Client: How does a binder grip a surface that mixes acidic side chains, basic ones and exposed backbone with little hydrophobic area? My target is a winged helix-turn-helix protein from Halobacteria.

Target: MRVSADWMVLADDRILEFLDENGPRSPTKIKEEGPIPFSRQHINNRCMKLEEYGLTQNIGNGVYTITDDGERYLQGELDARTLAGE

Starting minibinder: SAEAAARRRTRRMQRQIETAQRKLDAVPGVDRERGRELIEKLERLREQISRPDLSERERARILLAAAEIREEIAALLKRARERLARQ

Here is the predicted structure of the unmutated complex.
Amino acid sequence: MRVSADWMVLADDRILEFLDENGPRSPTKIKEEGPIPFSRQHINNRCMKLEEYGLTQNIGNGVYTITDDGERYLQGELDARTLAGE
Amino acid sequence: SAEAAARRRTRRMQRQIETAQRKLDAVPGVDRERGRELIEKLERLREQISRPDLSERERARILLAAAEIREEIAALLKRARERLARQ
Repeated sequence: MRVSADWMVLADDRILEFLDENGPRSPTKIKEEGPIPFSRQHINNRCMKLEEYGLTQNIGNGVYTITDDGERYLQGELDARTLAGE
Repeated sequence: SAEAAARRRTRRMQRQIETAQRKLDAVPGVDRERGRELIEKLERLREQISRPDLSERERARILLAAAEIREEIAALLKRARERLARQ
């Protein structure tokens, strides 16, 4: 069971799930390809927030990947409340 | 460990390739030859990312190359779906 932190919102789980399943993508492509009912701008803001806490990483050209911590979060192996933001 | 991190990245990429393959298989009218070529390119990148001694820059390069191939797969699927919708 996932343990989210107070800073997390529903979009965060949807983004992490998409990246885990489909591989690295820009916020624009996440919006275009995924069934994520959030604006591109909101997805972008959440990708940046997730990176601040180490659950995603910008690997260049605005493309984000899920990290090992992000994968562990989705699997219930990491409590997001333990993460230190930047 | 570096080996454990490499195994996790490899398994994750393998699952992502399987997802791409399932999407290609699910849509009638997909250019099967091109789809096969794109999946083969992804599998070559998966072999590269399995190395435990990759620098962060090397890992990013491989993942960006994979993202470009996945965009091509998405375009292939989009074209096939558009053809289906015209019927």

Consultant: Charged and polar groups give up water on binding, so they need suitable partners. Here the binder's first helix faces mostly acidic residues, while its third crosses a loop and the target's strands. Structures and binding changes alike are computed, not measured, reflecting how a model judges each variant's interface.

Client: What does the binder mutation A60N do? The alanine only grazes target I59.

Consultant: Predicted affinity rises sharply, and this variant becomes the parent sequence. Asparagine rests against I59, probably filling space that alanine leaves empty.

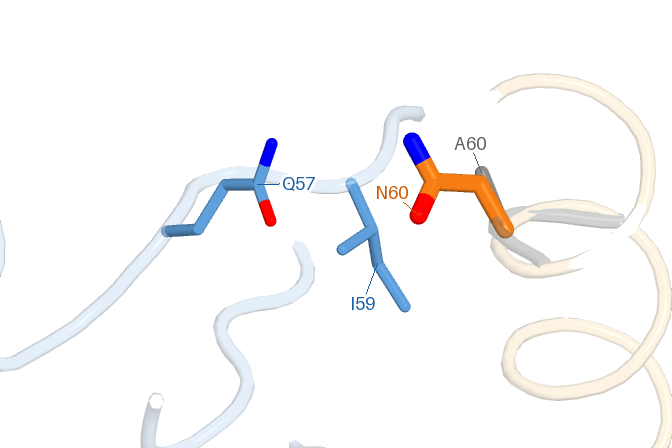
A60N beside target Q57 and I59, with the old side chain gray, the new one orange and target residues blue. Dashes in these pictures mark polar contacts in a single prediction; only those that persist from model to model count as bonds in the text.

Client: And N60F, replacing that asparagine against target I59?

Consultant: It comes out behind in the prediction. The ring touches target Q57 and I59, but binder E56 loses its hydrogen bond to Q57. The extra bulk may disturb that pairing.

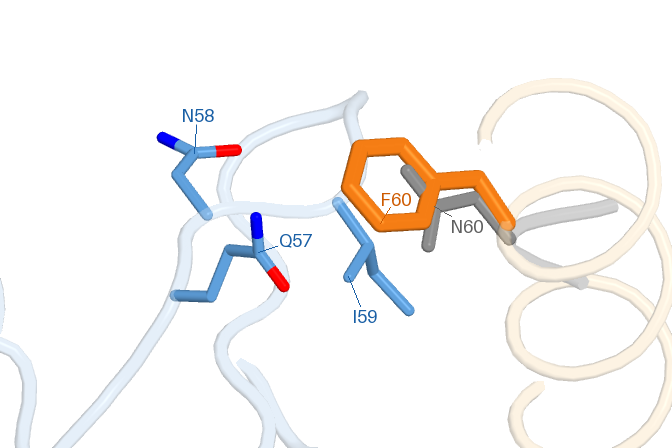
N60F with target Q57, N58 and I59.

Client: What about Q16T with R59V? Q16 hydrogen-bonds to the backbone of target L19 and D20 and touches E21 through G23; R59 brushes target Q57.

Consultant: Predicted affinity is much lower. Threonine keeps contact with N22 and G23 but loses the hydrogen bonds, probably for lack of reach. Valine finds no steady partner, so either mutation could contribute.

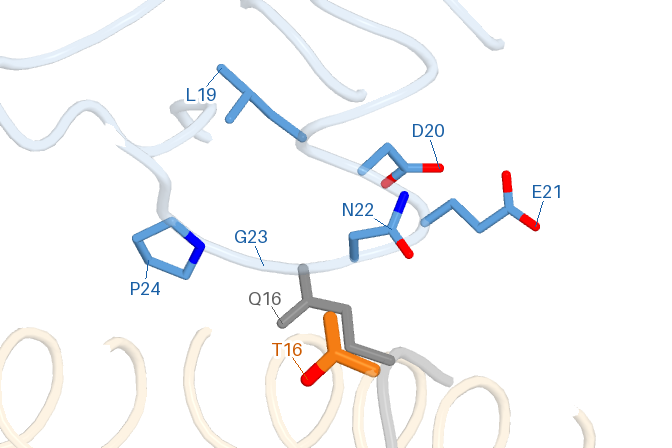
Q16T with target L19 through P24.

Client: A74 lies against target E33. How does A74R fare?

Consultant: It is predicted to impair binding severely, leaving no reliable pose. The hoped-for chemistry of arginine beside glutamate is not enough; repulsion from nearby target R25 is one possible reason.

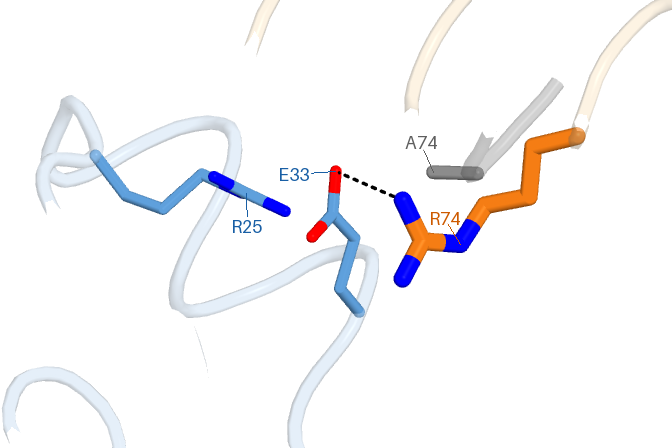
A74R with target R25 and E33.

Client: And R8D with L63K? R8 lies along target D68, E71 and R72, forming salt bridges to E71 and E77. L63 touches target P24 and I59.

Consultant: Predicted affinity falls steeply, and the model cannot place the binder confidently. Aspartate would face acids and lysine a nonpolar patch; either might be costly.

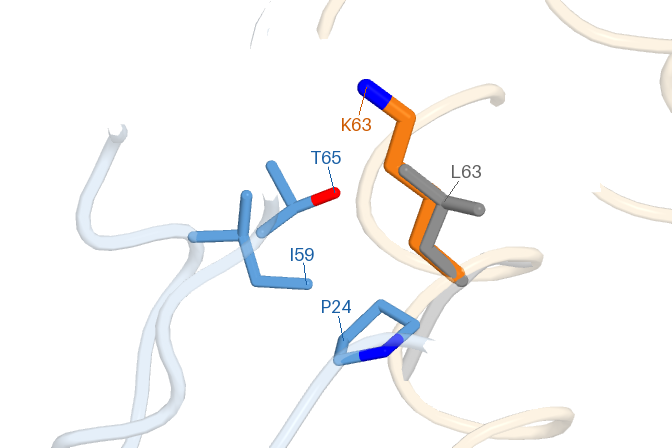
L63K with target P24, I59 and T65.

Client: What if R8E replaces those salt bridges, while R59S changes the residue brushing target Q57?

Consultant: The pair comes out far behind in the prediction, with no dependable pose. Repulsion between glutamate and the target's acids is plausible, though serine's share is unknown.

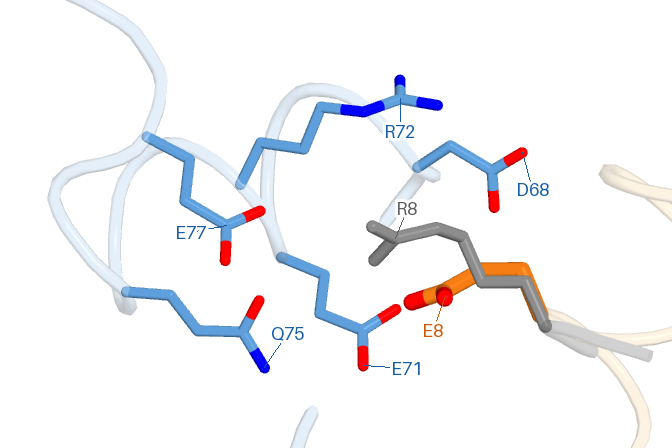
R8E with target D68, E71, R72 and E77.

Client: How about R12K with L64H? R12 forms salt bridges to target D68 and E71; L64 sits against target I59, G60 and V63.

Consultant: Predicted affinity is far lower, and the placement is uncertain. Lysine keeps the charge but may not bridge both acids, while histidine may be too polar for leucine's spot.

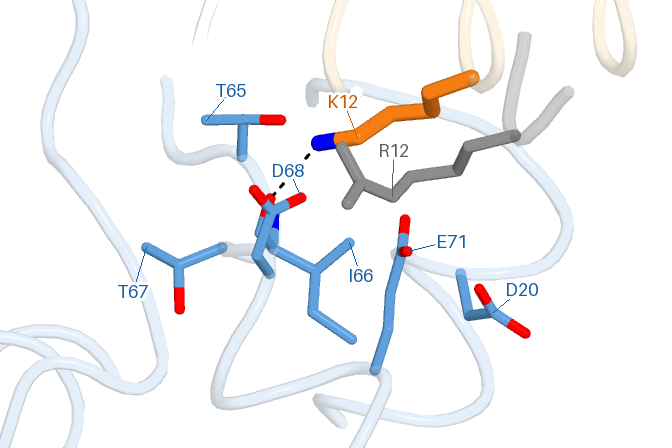
R12K with target D20, D68 and E71.

Client: And Q16F with R59L, changing the glutamine bonded to target backbone and the arginine near target Q57?

Consultant: Together they are predicted to impair binding greatly. No clear pose emerges. Phenylalanine cannot make glutamine's hydrogen bonds, a likely cost, though leucine may also matter.

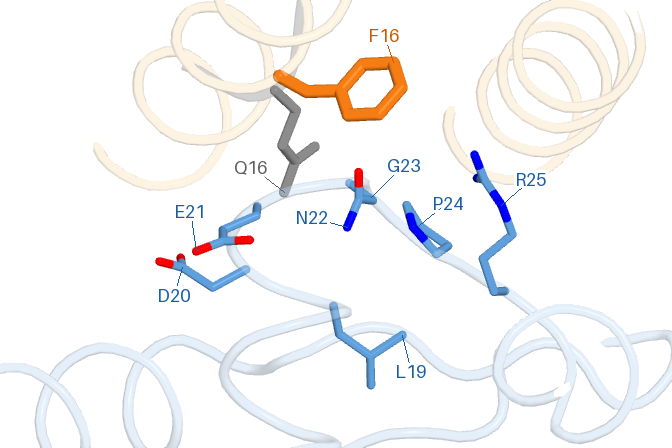
Q16F with target L19 through R25.

Client: R8 and R12 both pair with target acids, sharing E71. What happens with R8D and R12Y?

Consultant: Predicted affinity drops heavily, without a trustworthy pose. Removing both positive charges and adding a negative one probably suits this acidic patch poorly.

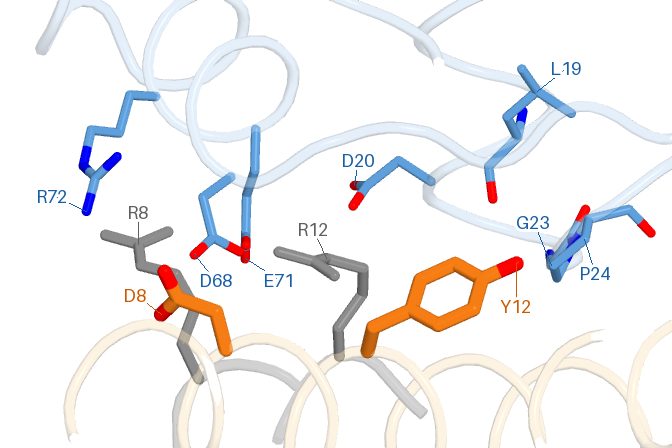
R8D and R12Y with target D20, D68, E71 and R72.

Client: What about R8Y with L63W, putting rings where arginine meets target D68, E71 and R72 and leucine meets target P24 and I59?

Consultant: That variant comes out well behind in the prediction and has no settled pose. One or both rings may be too bulky.

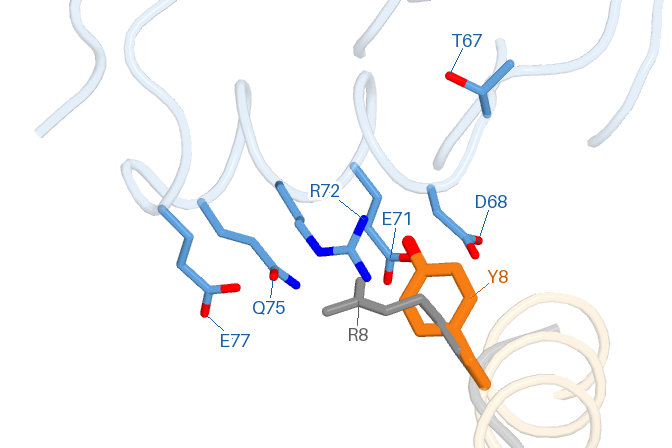
R8Y with target D68, E71, R72 and E77.

Client: And R70H with E71P? R70 hydrogen-bonds to target N22's backbone and lies against the like-charged target R25. Binder E71 touches target K29.

Consultant: Predicted affinity is essentially unchanged, so the parent sequence stays. Histidine touches R25 and proline K29. Relief from repulsion might offset the lost hydrogen bond and proline's strain on the helix.

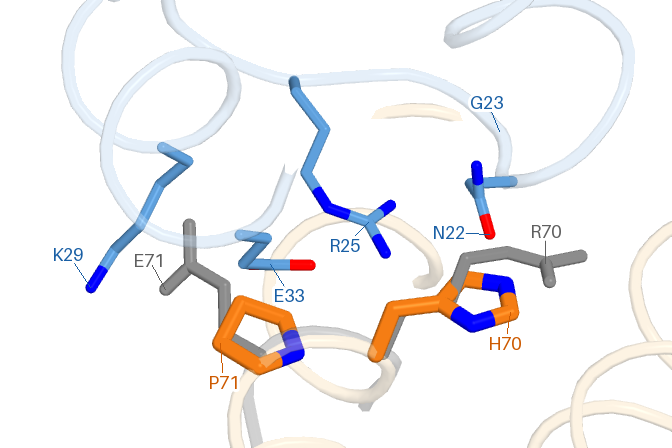
R70H and E71P with target N22, R25 and K29.

Client: What does L63P do to the leucine's contact with target P24 and I59?

Consultant: Predicted affinity falls a long way, and no convincing pose remains. Proline probably both removes nonpolar contact and distorts the helix.

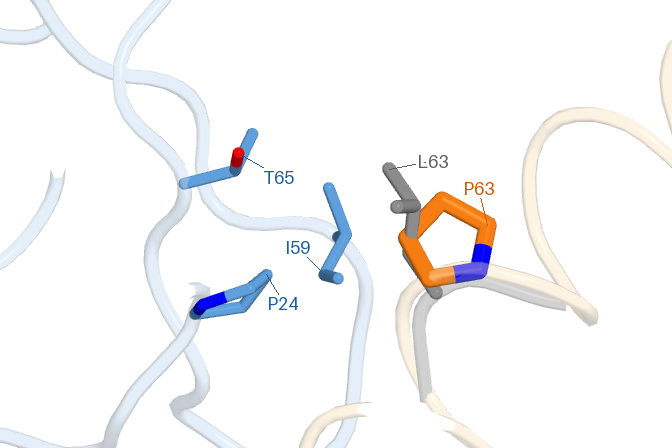
L63P with target P24, I59 and T65.

Client: How about T19F with N60Y? T19 touches target E21, and N60 target I59.

Consultant: The prediction puts this pair far behind, with the pose unresolved. Tyrosine may crowd position 60, as phenylalanine seemed to, but T19F could also be responsible.

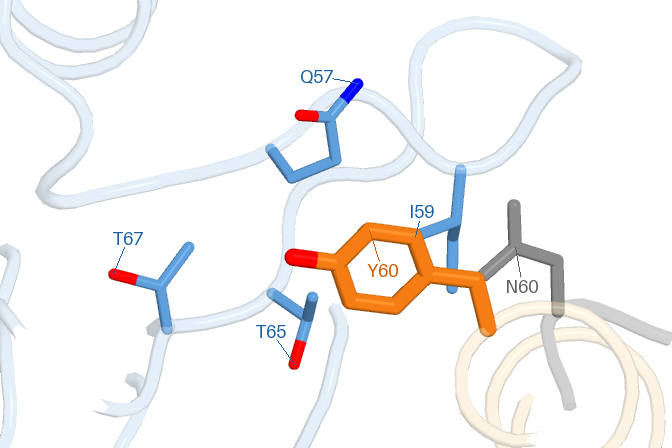
N60Y with target Q57, I59, T65 and T67.

Client: And Q16T alone, at the glutamine bonded to the backbone of target L19 and D20?

Consultant: It is predicted to impair binding severely, and the binder has no assured placement. This mutation suffices without R59V, supporting the inference that glutamine's reach and hydrogen bonds matter.

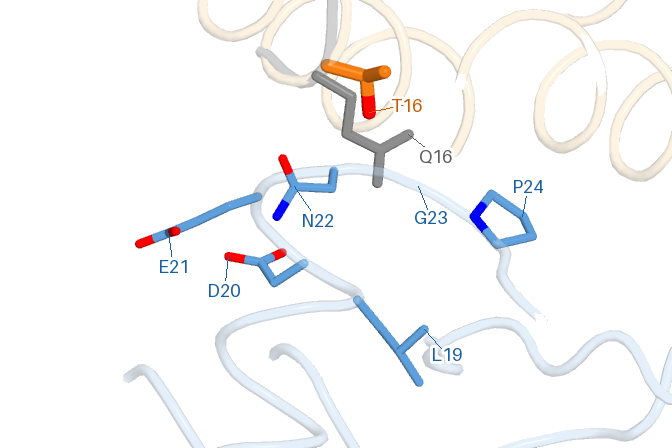
Q16T with target L19, D20, N22 and G23.

Client: What about L64Q with E71W? L64 covers target I59, G60 and V63, and binder E71 touches target K29.

Consultant: Predicted affinity is much lower, with no credible pose. A polar amide may suit the nonpolar patch badly, although tryptophan's bulk is another candidate.

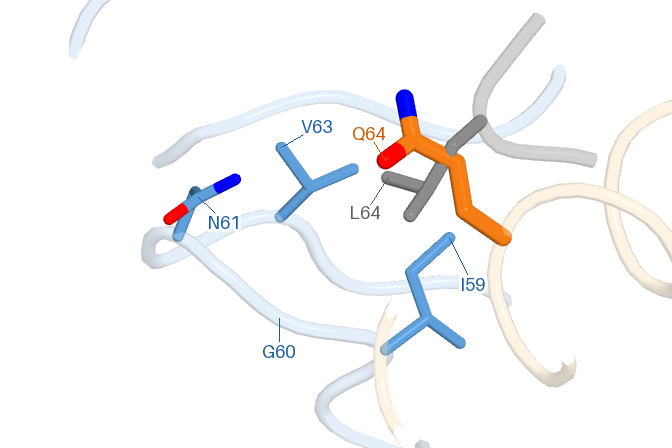
L64Q with target I59, G60, N61 and V63.

Client: And R8M with R70F? R8 pairs with target E71 and E77 but sits near target R72; R70 bonds to target N22 beside target R25.

Consultant: This is predicted to improve binding, and it becomes the parent sequence. Methionine keeps contact with target D68, E71 and R72, without salt bridges. Phenylalanine lies on target G23 and P24, and binder E71 gains contact with target R25. Removing two like-charge encounters and covering the loop may explain the gain, but neither mutation can be credited alone.

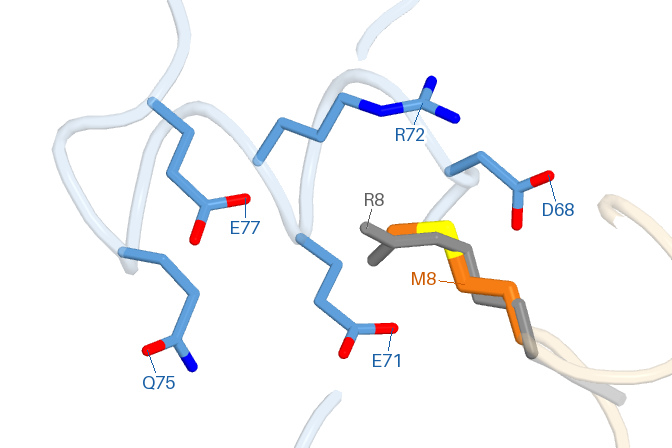
R8M with target D68, E71, R72 and E77.

Client: What about K23L with F70R? K23 hydrogen-bonds to target N22, and F70 covers target G23 and P24.

Consultant: Predicted affinity falls sharply, leaving the pose in doubt. Leucine cannot make that bond, and arginine presumably brings back repulsion from target R25. Their shares cannot be separated.

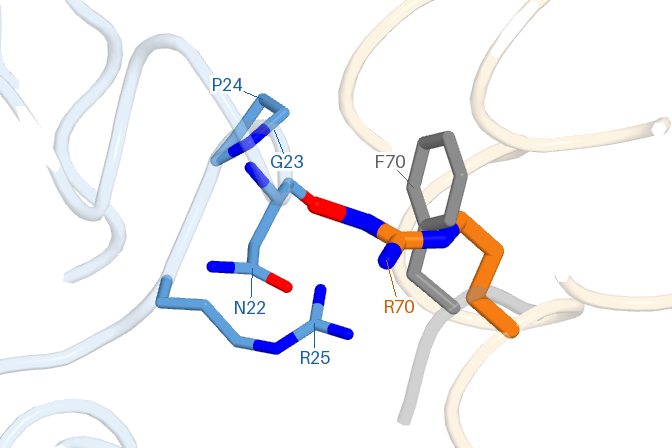
F70R with target N22 through R25.

Client: How does A74E fare, where alanine touches target E33?

Consultant: It comes out about level in the prediction and is not kept. Glutamate touches E33 despite their like charges. Binder T19 gains a hydrogen bond to target E21's backbone and L63 gains contact with target P24 and T65, while binder E71 loses target R25. These shifts may cancel. Nearby R25 might also explain why an acid is tolerated where arginine is not.

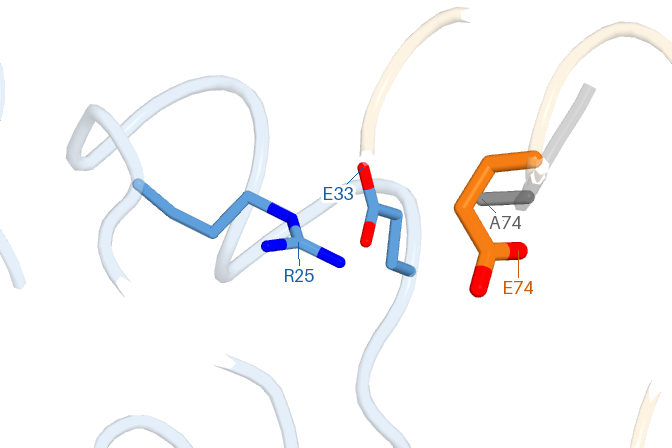
A74E with target R25 and E33.

Client: And A67G, where alanine rests on target P24?

Consultant: Predicted affinity holds about steady, and the parent sequence stays. Glycine only skims target P24 and R25, and binder F70 loses contact with P24. A new salt bridge from binder K23 to target E21 may compensate.

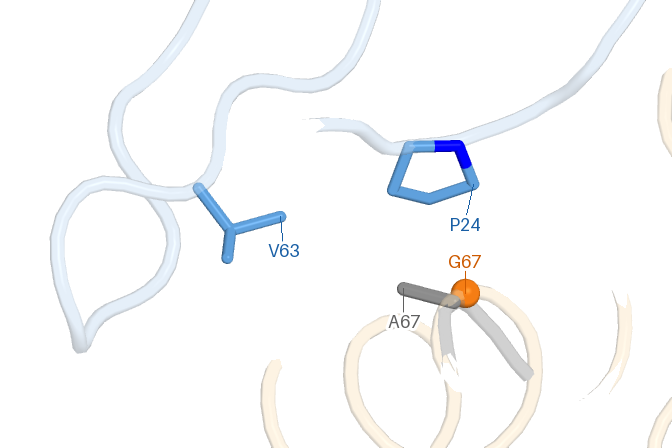
A67G with target P24 and V63.

Client: Which design is best overall?

Consultant: The one carrying A60N, R8M and R70F. Its predicted affinity is far higher than the starting design's, and its modelled interface is confident.

Final sequence: SAEAAARMRTRRMQRQIETAQRKLDAVPGVDRERGRELIEKLERLREQISRPDLSERERNRILLAAAEIFEEIAALLKRARERLARQ

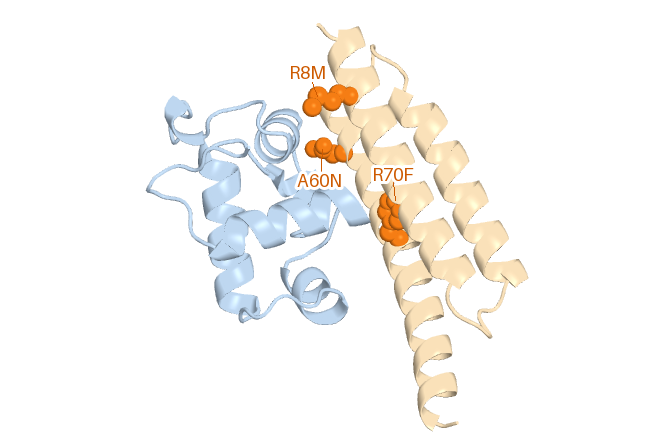
The whole final complex, with the target pale blue, the binder pale orange and side chains that differ from the start as orange spheres.

Client: What does this target want from a binder?

Consultant: On the first helix, the predictions favor Q16 reaching the backbone of target L19 and D20. Arginines at binder 12 and 15 pair with the target's acids, and K23 bonds to target N22, though none is varied alone.

On the third helix, they favor a modest side chain, asparagine, at 60 against target I59, with leucines at 63 and 64 on the nonpolar patch around it. Methionine at 8 and phenylalanine at 70 are favored together, replacing arginines that sit near the target's own. Binder 67 tolerates glycine, and 74 glutamate.

The predictions argue against shortening Q16 to threonine, a ring at 60, proline at 63 and arginine at 74. Acids at 8 and polar replacements for the leucines also look unfavorable, though that evidence comes only from paired mutations.